Nanobody mutations against a Pedobacter LytTR-type domain protein

A glutamate stood out on the strands that formed this binding site, an acidic side chain set beside a patch of isoleucine, proline and leucine. It belonged to the target, an HTH LytTR-type domain-containing protein from Pedobacter, of which the sequence below may be a single domain.

Target sequence: MQKIILNNELTLSFEPLGKRVRLVVSTTANELVCRKETIKNLTSFLKLEENHLFKGRLQLNKHGDIIELNIQNKPTALISSKDFEQILNNLQ

Starting nanobody: DVQLVESGGGLVQAGGSLRLSCAASGFDTSNYILYWGRQAPGKGREWVSGINPDGSSTAYASSVKGRFTISRDNAKNTLYLQMNNLKPEDTALYYCAKPKSYDDDDPGGKIEFYWGQGTQVTVSS

Predicted structure:
């Protein structure tokens, strides 16, 4: 299971789904939001210095090596694009 | 009016340390992700670090990770950047940044930022 710890309450998980990945934000007990996307499109998202992915209750905003997560319309967490890329590479 | 005023820059030898401050006014910092960015001579602006509203989540550019530490004091409306083990390539004008809006219903819309005027950091070899 490929995961990034967001804070002491939330985790971002990468669940393989064929050529897609199910990105899941969860607490210990509950799934809060998820989005599905192809590995190809996730990789393309990382190529631009400024980029945006998804609509709705989970959105990713890339600022250079920094990815901001907006969860349920709130600016909630930050991850590195390098950690994101490493997980994608491990899923292929 | 939103204002961001950076301070703490200066001239330092390679291997040295500096602590930058960003005094914010005109908004409540506790509601926003805040960022440091920098611009070296002849280059575009690049993102250095970000920190979420309560400080529990941070991220760094790969070039500074392990050397720089972002922090915030919301009671003082102040953002900080502790810079250790400085290198000549860290020489830049350093800015703090605040997003203008979180309009999550505008897909494809760009997040625009308020930027401060910057504080100069010069690292001599």
């Amino acid at each position: 299971m490929q995961k990034i710890i967001l804070n002491n309450e939330l985790t971002l998980s990468f669940e393989p789904l064929g050529k897609r990945v199910r990105l899941v934000v969860s607490t210990t007990a509950n799934e809060l939001v998820c989005r599905k996307e192809t590995i190809k499109n996730l990789t393309s998202f990382l190529k631009l210095e400024e980029n945006h992915l998804f609509k709705g209750r989970l959105q990713l905003n890339k600022h250079g090596d920094i990815i901001e997560l907006n969860i349920q319309n709130k600016p909630t967490a930050l991850i590195s694009s390098k950690d994101f890329e490493q997980i994608l590479n491990n899923l292929q | 009016d939103v204002q961001l005023v950076e301070s703490g820059g200066g001239l330092v030898q390679a291997g040295g340390s500096l602590r930058l401050s960003c005094a914010a006014s005109g908004f409540d910092t506790s509601n926003y992700i805040l960022y440091w960015g920098r611009q070296a001579p002849g280059k575009g602006r690049e993102w250095v670090s970000g920190i979420n509203p309560d400080g529990s989540s941070t991220a760094y550019a790969s070039s500074v990770k392990g050397r720089f530490t972002i922090s915030r004091d919301n009671a003082k409306n102040t953002l900080y950047l502790q810079m250790n083990n400085l290198k000549p390539e860290d020489t830049a004008l350093y800015y703090c940044a605040k997003p203008k809006s979180y309009d999550d219903d505008d897909p494809g819309g760009k997040i625009e930022f308020y930027w401060g005027q910057g504080t100069q950091v010069t690292v001599s070899s």

Binding was never measured, and all structures and outcomes here came from computational prediction. Numbering runs sequentially along each chain and follows no antibody scheme.

In the starting model, that glutamate, target Glu68, formed a hydrogen bond with binder Tyr35. Together, Ile33 and Tyr35 of CDR1 covered target His63, Ile66, Pro75 and Leu78. In CDR2, binder Asn52 and Ser57 hydrogen-bonded to the target backbone. Framework residues Trp47 and Ser62 bonded to target Glu50 and Asp65 respectively, while CDR3 rested against target Asn61, His63 and Pro75.

1. Binder Gly50 to Lys, in CDR2, made predicted affinity fall sharply. The glycine had only grazed target Ile66 and Leu78, and the lysine variant could not be placed reliably on the target. A long, charged side chain probably had no room against these two hydrophobic residues.

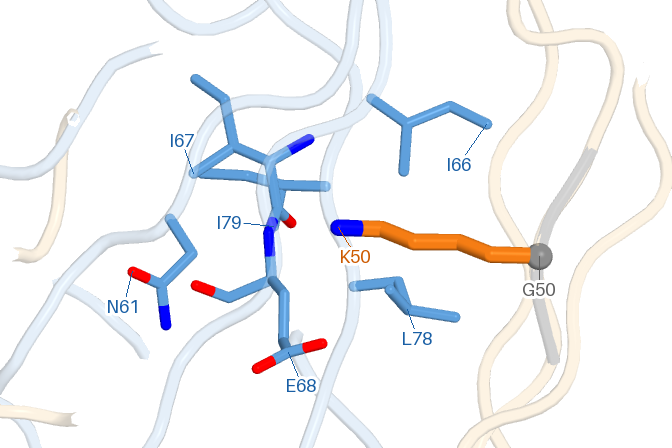
Gly50 to Lys laid onto the earlier pose, with the old residue in gray, the new one in orange, and target Asn61, Ile66, Ile67, Glu68, Leu78 and Ile79 in blue. These views use one predicted model apiece and draw its polar contacts as dashes; the description keeps to bonds found in a majority of the models.

2. With binder Gly50 to Ala, predicted affinity also fell far below that of the starting design. The added methyl group settled against target Ile66 and Leu78, but binder Tyr35 lost its contact with that leucine. A salt bridge appeared elsewhere, between binder Lys65 and target Asp83. Both results suggested that glycine allowed a close approach that even a methyl group disturbed.

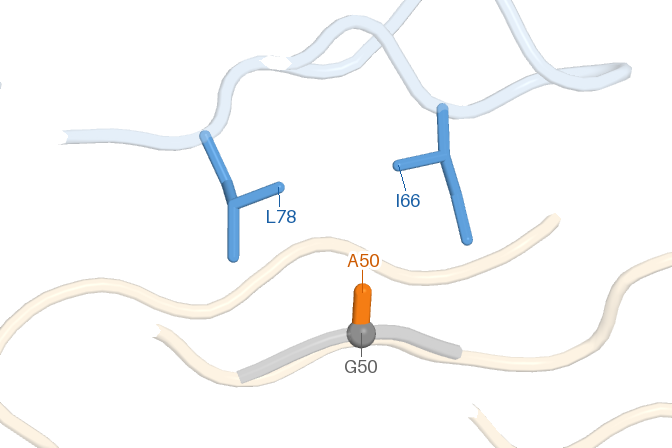
Gly50 to Ala, with target Ile66 and Leu78.

3. Changing binder Tyr35 to Ile in CDR1 brought a steep fall in predicted affinity. Tyrosine had lain against target His63, Ile66 and Leu78 while bonding to Glu68, whereas isoleucine gave no dependable model of the complex. It was hydrophobic too, but presumably could not replace the reach of the ring or its hydroxyl.

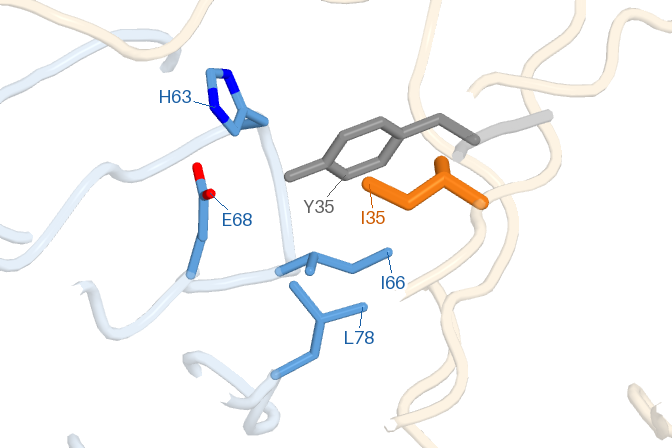
Tyr35 to Ile, with target His63, Ile66, Glu68 and Leu78.

4. Binder Gly108 to Pro, in CDR3, left predicted affinity about the same. Glycine had brushed target His52, and proline brushed both His52 and Asn61. The loop seemed to accept a stiffer residue at this lightly engaged position, but the mutation was not kept.

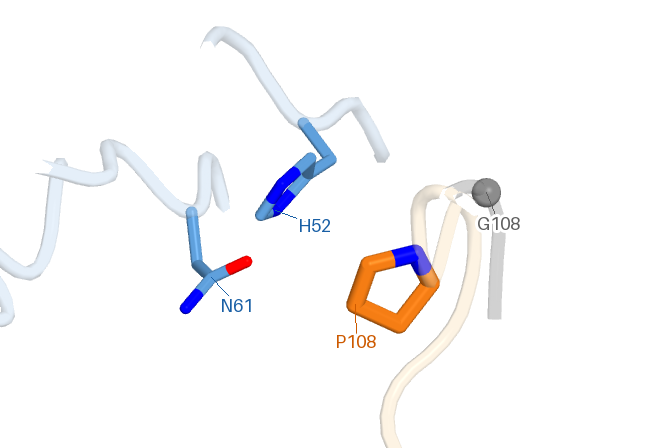
Gly108 to Pro, near target His52 and Asn61.

5. After binder Pro53 to Arg in CDR2, predicted affinity held roughly steady. Proline had made glancing contact with target Pro75, and arginine merely skimmed Lys74 and Pro75, neither of which offered it an opposite charge. The bridge from binder Lys65 to target Asp83 appeared again. The starting sequence remained the best design so far.

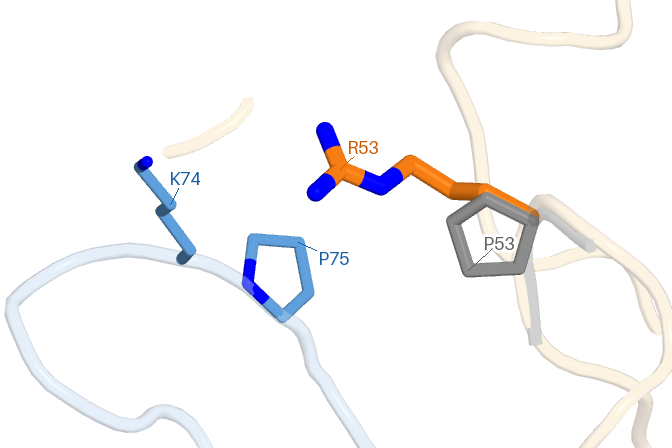
Pro53 to Arg, beside target Lys74 and Pro75.

6. Mutating binder Ile33 to Arg in CDR1 caused predicted affinity to fall. Arginine kept the isoleucine's contacts with target Glu68, Pro75 and Leu78. It added a salt bridge to Glu68 and hydrogen bonds to target Asn70 and the backbone of Leu69 and Ala77.

Although a few contacts formed elsewhere, binder Tyr35 came away from target Leu78, binder Tyr102 left target Pro75, and binder Ser57 lost its bond to the backbone of target Leu6. Those losses, along with the cost of taking a charged group out of water, may have outweighed the new bonds.

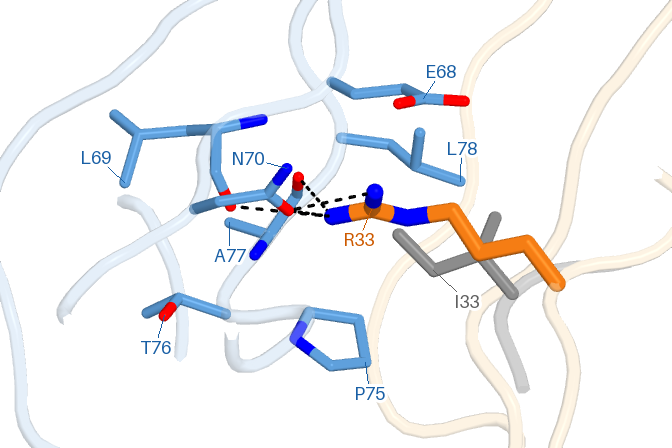
Ile33 to Arg, with target Glu68, Leu69, Asn70 and Pro75 through Leu78.

7. Binder Tyr35 to Val lowered predicted affinity by a wide margin. Where tyrosine had spanned target His63, Ile66, Glu68 and Leu78, valine yielded no trustworthy placement. As with isoleucine, a short, branched side chain was apparently a poor substitute for a ring that could both pack and donate a hydrogen bond.

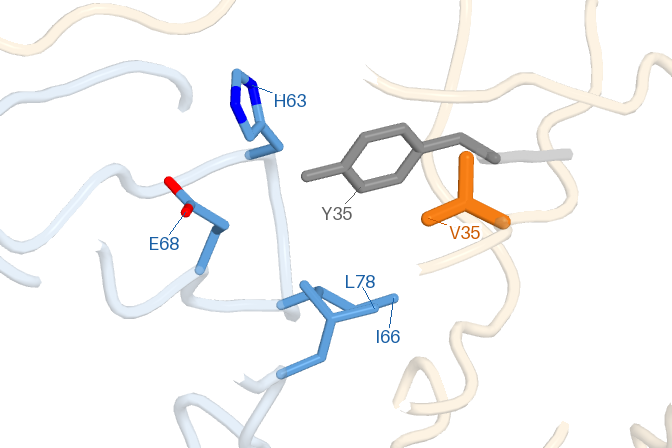
Tyr35 to Val, with target His63, Ile66, Glu68 and Leu78.

8. With binder Asp104 to Ser in CDR3, predicted affinity rose, and this became the best design so far. Aspartate had made only faint contact with target Asn73, and serine had no consistent partner, so the local contacts did not explain the gain. Removing an unpaired negative charge near the interface may have helped. The bridge from binder Lys65 to target Asp83 also formed, but it had already turned up in variants that gained nothing.

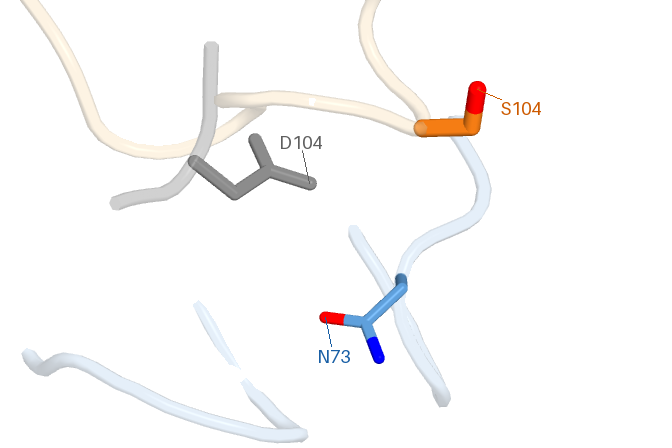
Asp104 to Ser near target Asn73, with the old binder laid onto the new pose.

9. Binder Ile33 to Phe, added on top of Ser104, raised predicted affinity and was carried forward. The ring retained contact with target Glu68, Pro75 and Leu78 and extended over Thr76 and Ala77. Binder Pro53 also closed onto target Pro75, while the bridge to target Asp83 disappeared. Compared with isoleucine and arginine, a broad, uncharged face seemed a better match for this stretch of strand.

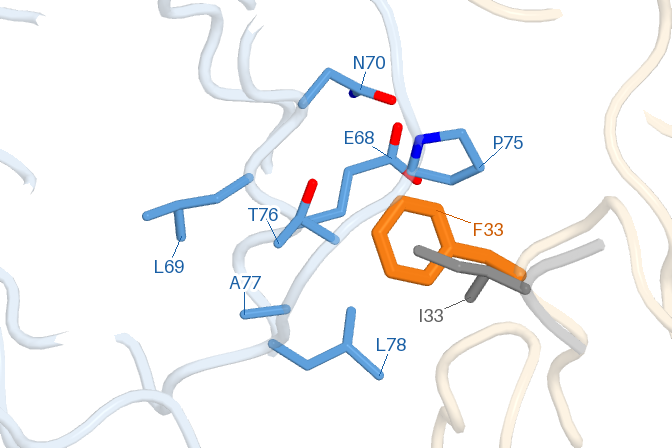
Ile33 to Phe, with target Glu68, Leu69, Asn70 and Pro75 through Leu78.

10. For binder Phe113 to Asn in CDR3, predicted affinity fell relative to the best design so far. Phenylalanine had leaned on target His63, whereas asparagine made no lasting contact, and binder Ile111 also lost its hold on target Asn61. The aromatic ring probably both covered the histidine and helped to position the neighboring part of the loop.

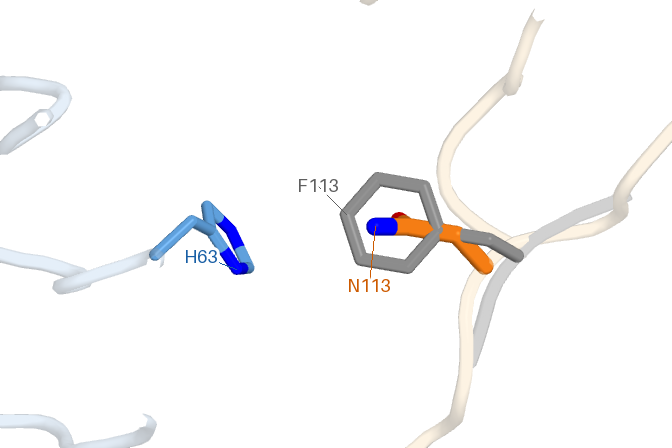
Phe113 to Asn, beside target His63.

11. Binder Ser57 to Gln, in CDR2, produced a large fall in predicted affinity. Serine had sat against target Ala77 and bonded to the backbone of Leu78. Glutamine instead touched target Leu6 and bonded to its backbone, and binder Ala59 separated from target Ile79. A backbone partner demands fairly exact spacing, and the longer side chain likely overshot the one that serine had reached.

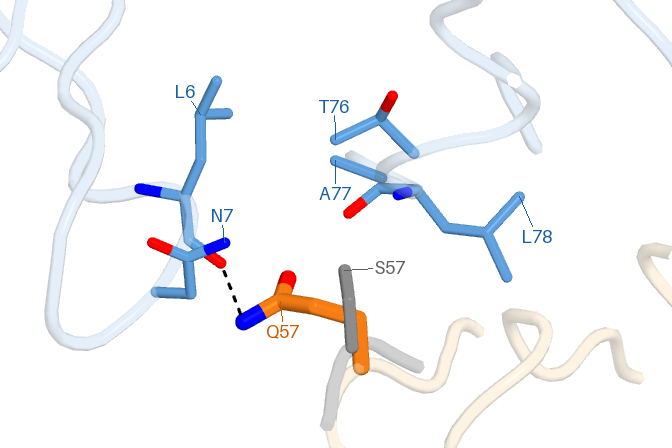
Ser57 to Gln, with target Leu6, Asn7, Thr76, Ala77 and Leu78.

12. Reversing a CDR3 charge with binder Glu112 to Lys made no real difference to predicted affinity. Neither side chain engaged the target consistently, which was probably why the sign of the charge mattered so little. The glutamate was retained.

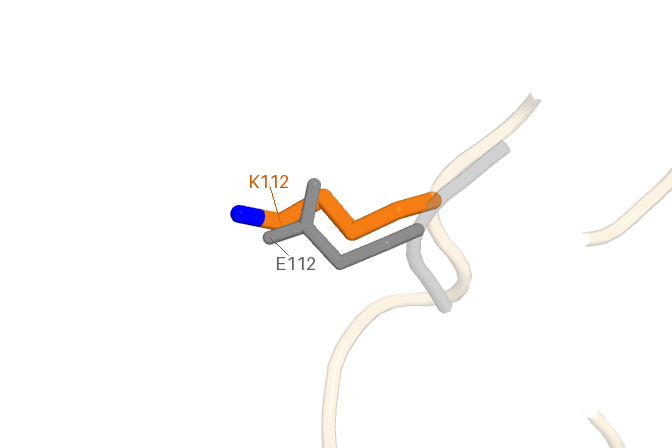
Glu112 to Lys, with no target residue close enough to be drawn.

13. On changing binder Ile111 to Pro in CDR3, predicted affinity stayed about level. Isoleucine had contacted target Asn61 and His63, and proline kept only the histidine, while binder Tyr35 regained contact with target Leu78. The loss and the gain may have offset each other, and isoleucine stayed in the design.

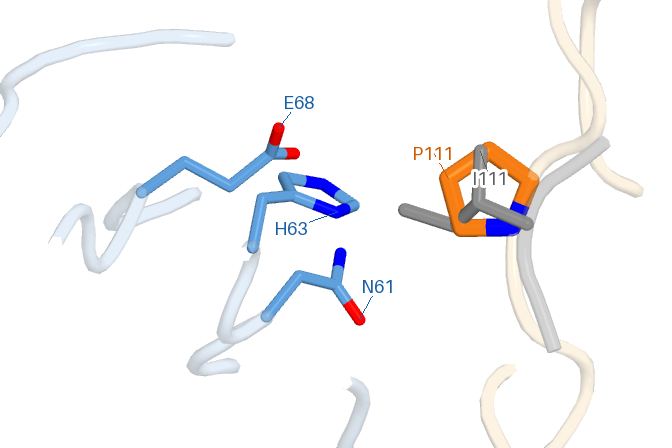
Ile111 to Pro, with target Asn61, His63 and Glu68.

14. Binder Tyr35 to Glu sent predicted affinity sharply down. The tyrosine's packing against target His63 and Ile66 vanished, and its hydrogen bond to Glu68 gave way to two negative charges close together. Binder Ser62 lost a bond to target Asp65 and binder Ile111 left target His63, though binder Pro107 reached target Lys55. Repulsion probably contributed, but the falls with uncharged isoleucine and valine pointed to loss of the tyrosine itself as the shared cause.

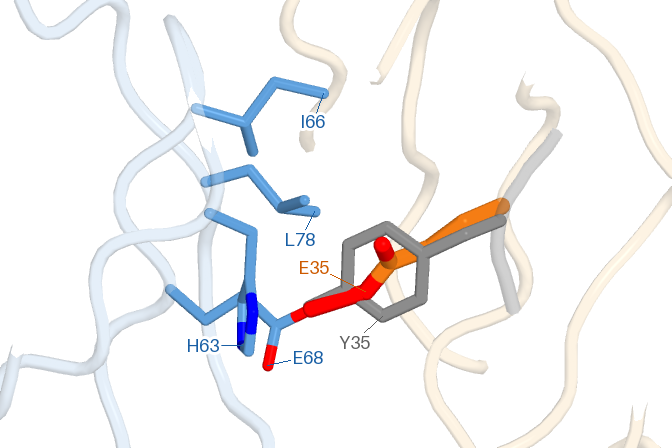
Tyr35 to Glu, with target His63, Ile66, Glu68 and Leu78.

15. Following binder Asn52 to Tyr in CDR2, predicted affinity fell steeply. Asparagine had hydrogen-bonded to the backbone of target Thr76, and the tyrosine variant found no convincing position on the target. The bulky ring probably could not fit where a compact amide had approached the strand.

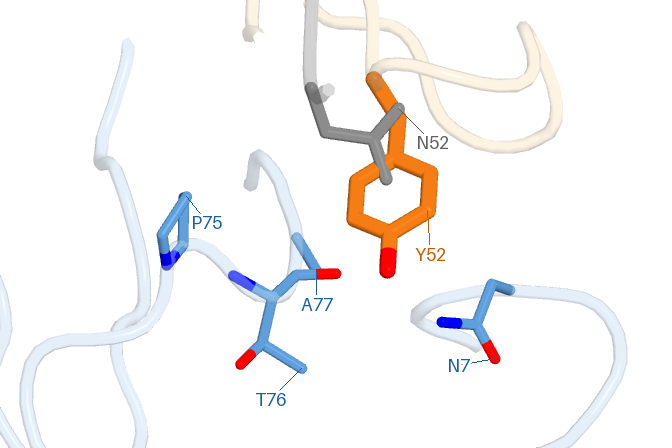
Asn52 to Tyr, with target Asn7, Pro75, Thr76 and Ala77.

16. Binder Ser104 to Tyr, in CDR3, gave a rise in predicted affinity and joined Phe33 in the best design so far. Serine had lacked a stable partner, but tyrosine lay against target Asn70 and Asn73, hydrogen-bonded to Asn70, and used its own backbone to bond to target Gln59. Binder Pro107 also settled onto target His52 and Lys55. A large ring with a polar tip seemed to suit this amide-rich patch and to anchor more of the loop.

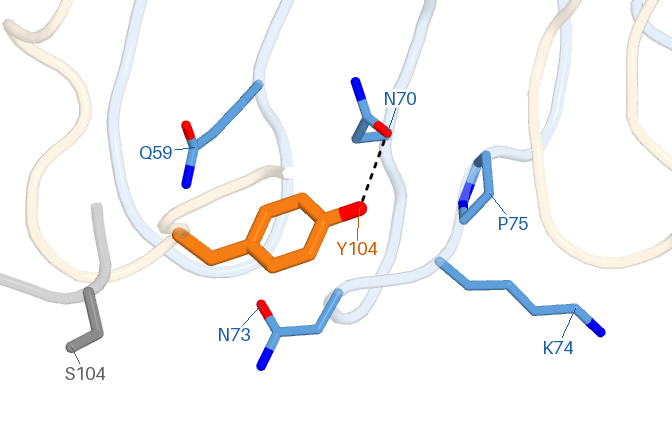
Ser104 to Tyr, with the old binder laid onto the new pose beside target Gln59, Asn70, Asn73, Lys74 and Pro75.

17. With binder Tyr104 to Thr, predicted affinity fell, so tyrosine was kept. Threonine touched target Gln59 but reproduced neither the hydrogen bonds nor the packing against target Asn70 and Asn73. Binder Tyr102 also lost a hydrogen bond to target Glu68. Like the serine replaced in the previous step, threonine carried a hydroxyl but was probably too short to span the patch.

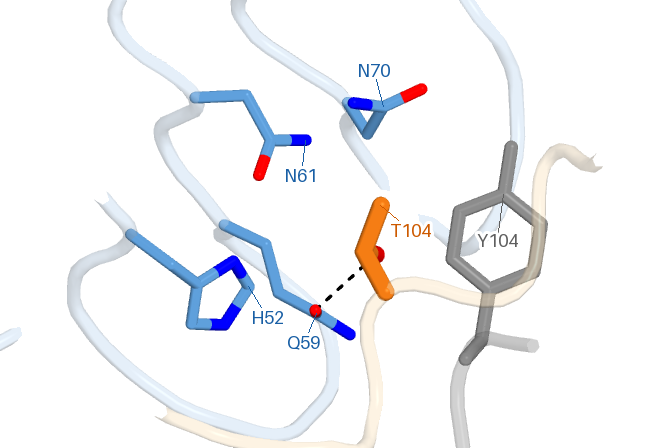
Tyr104 to Thr, with the old binder laid onto the new pose beside target His52, Gln59, Asn61 and Asn70.

The best design overall came from step 16. It carried Ile33 to Phe and Asp104 to Tyr, the latter reached by way of serine. Its predicted affinity was far above that of the starting nanobody, and its interface was modelled with confidence.

Final nanobody: DVQLVESGGGLVQAGGSLRLSCAASGFDTSNYFLYWGRQAPGKGREWVSGINPDGSSTAYASSVKGRFTISRDNAKNTLYLQMNNLKPEDTALYYCAKPKSYDYDDPGGKIEFYWGQGTQVTVSS

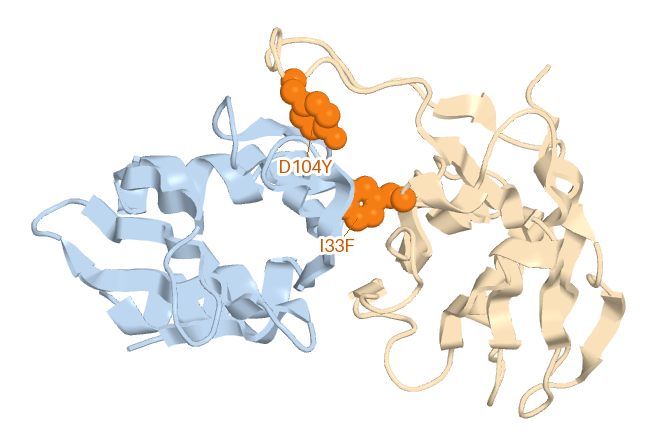
The whole final complex, with the target in pale blue, the binder in pale orange, and the mutated side chains Phe33 and Tyr104 as orange spheres.

Against this target, the predictions favored aromatic side chains at four binder positions. Tyr35 paired with target Glu68 while covering His63 and Ile66, and Phe33 spread across target Pro75 through Leu78. Tyr104 reached target Asn70 and Asn73, and Phe113 rested on target His63. In CDR2 they favored compact residues: Gly50 opposite target Ile66 and Leu78, and Asn52 and Ser57 bonding to the target backbone. Binder Trp47, Ala59, Ser62, Tyr102 and Pro107 also made contacts, but their importance went untested.

The predictions argued against enlarging binder positions 50, 52 or 57, putting an aliphatic or acidic residue at 35, placing arginine at 33, or trading the rings at 104 and 113 for small polar groups. Binder positions 53, 108, 111 and 112 each tolerated the one mutation tried. New salt bridges were an unreliable guide, and predicted affinity was highest when uncharged rings covered more of the target and the close fit of CDR2 was preserved.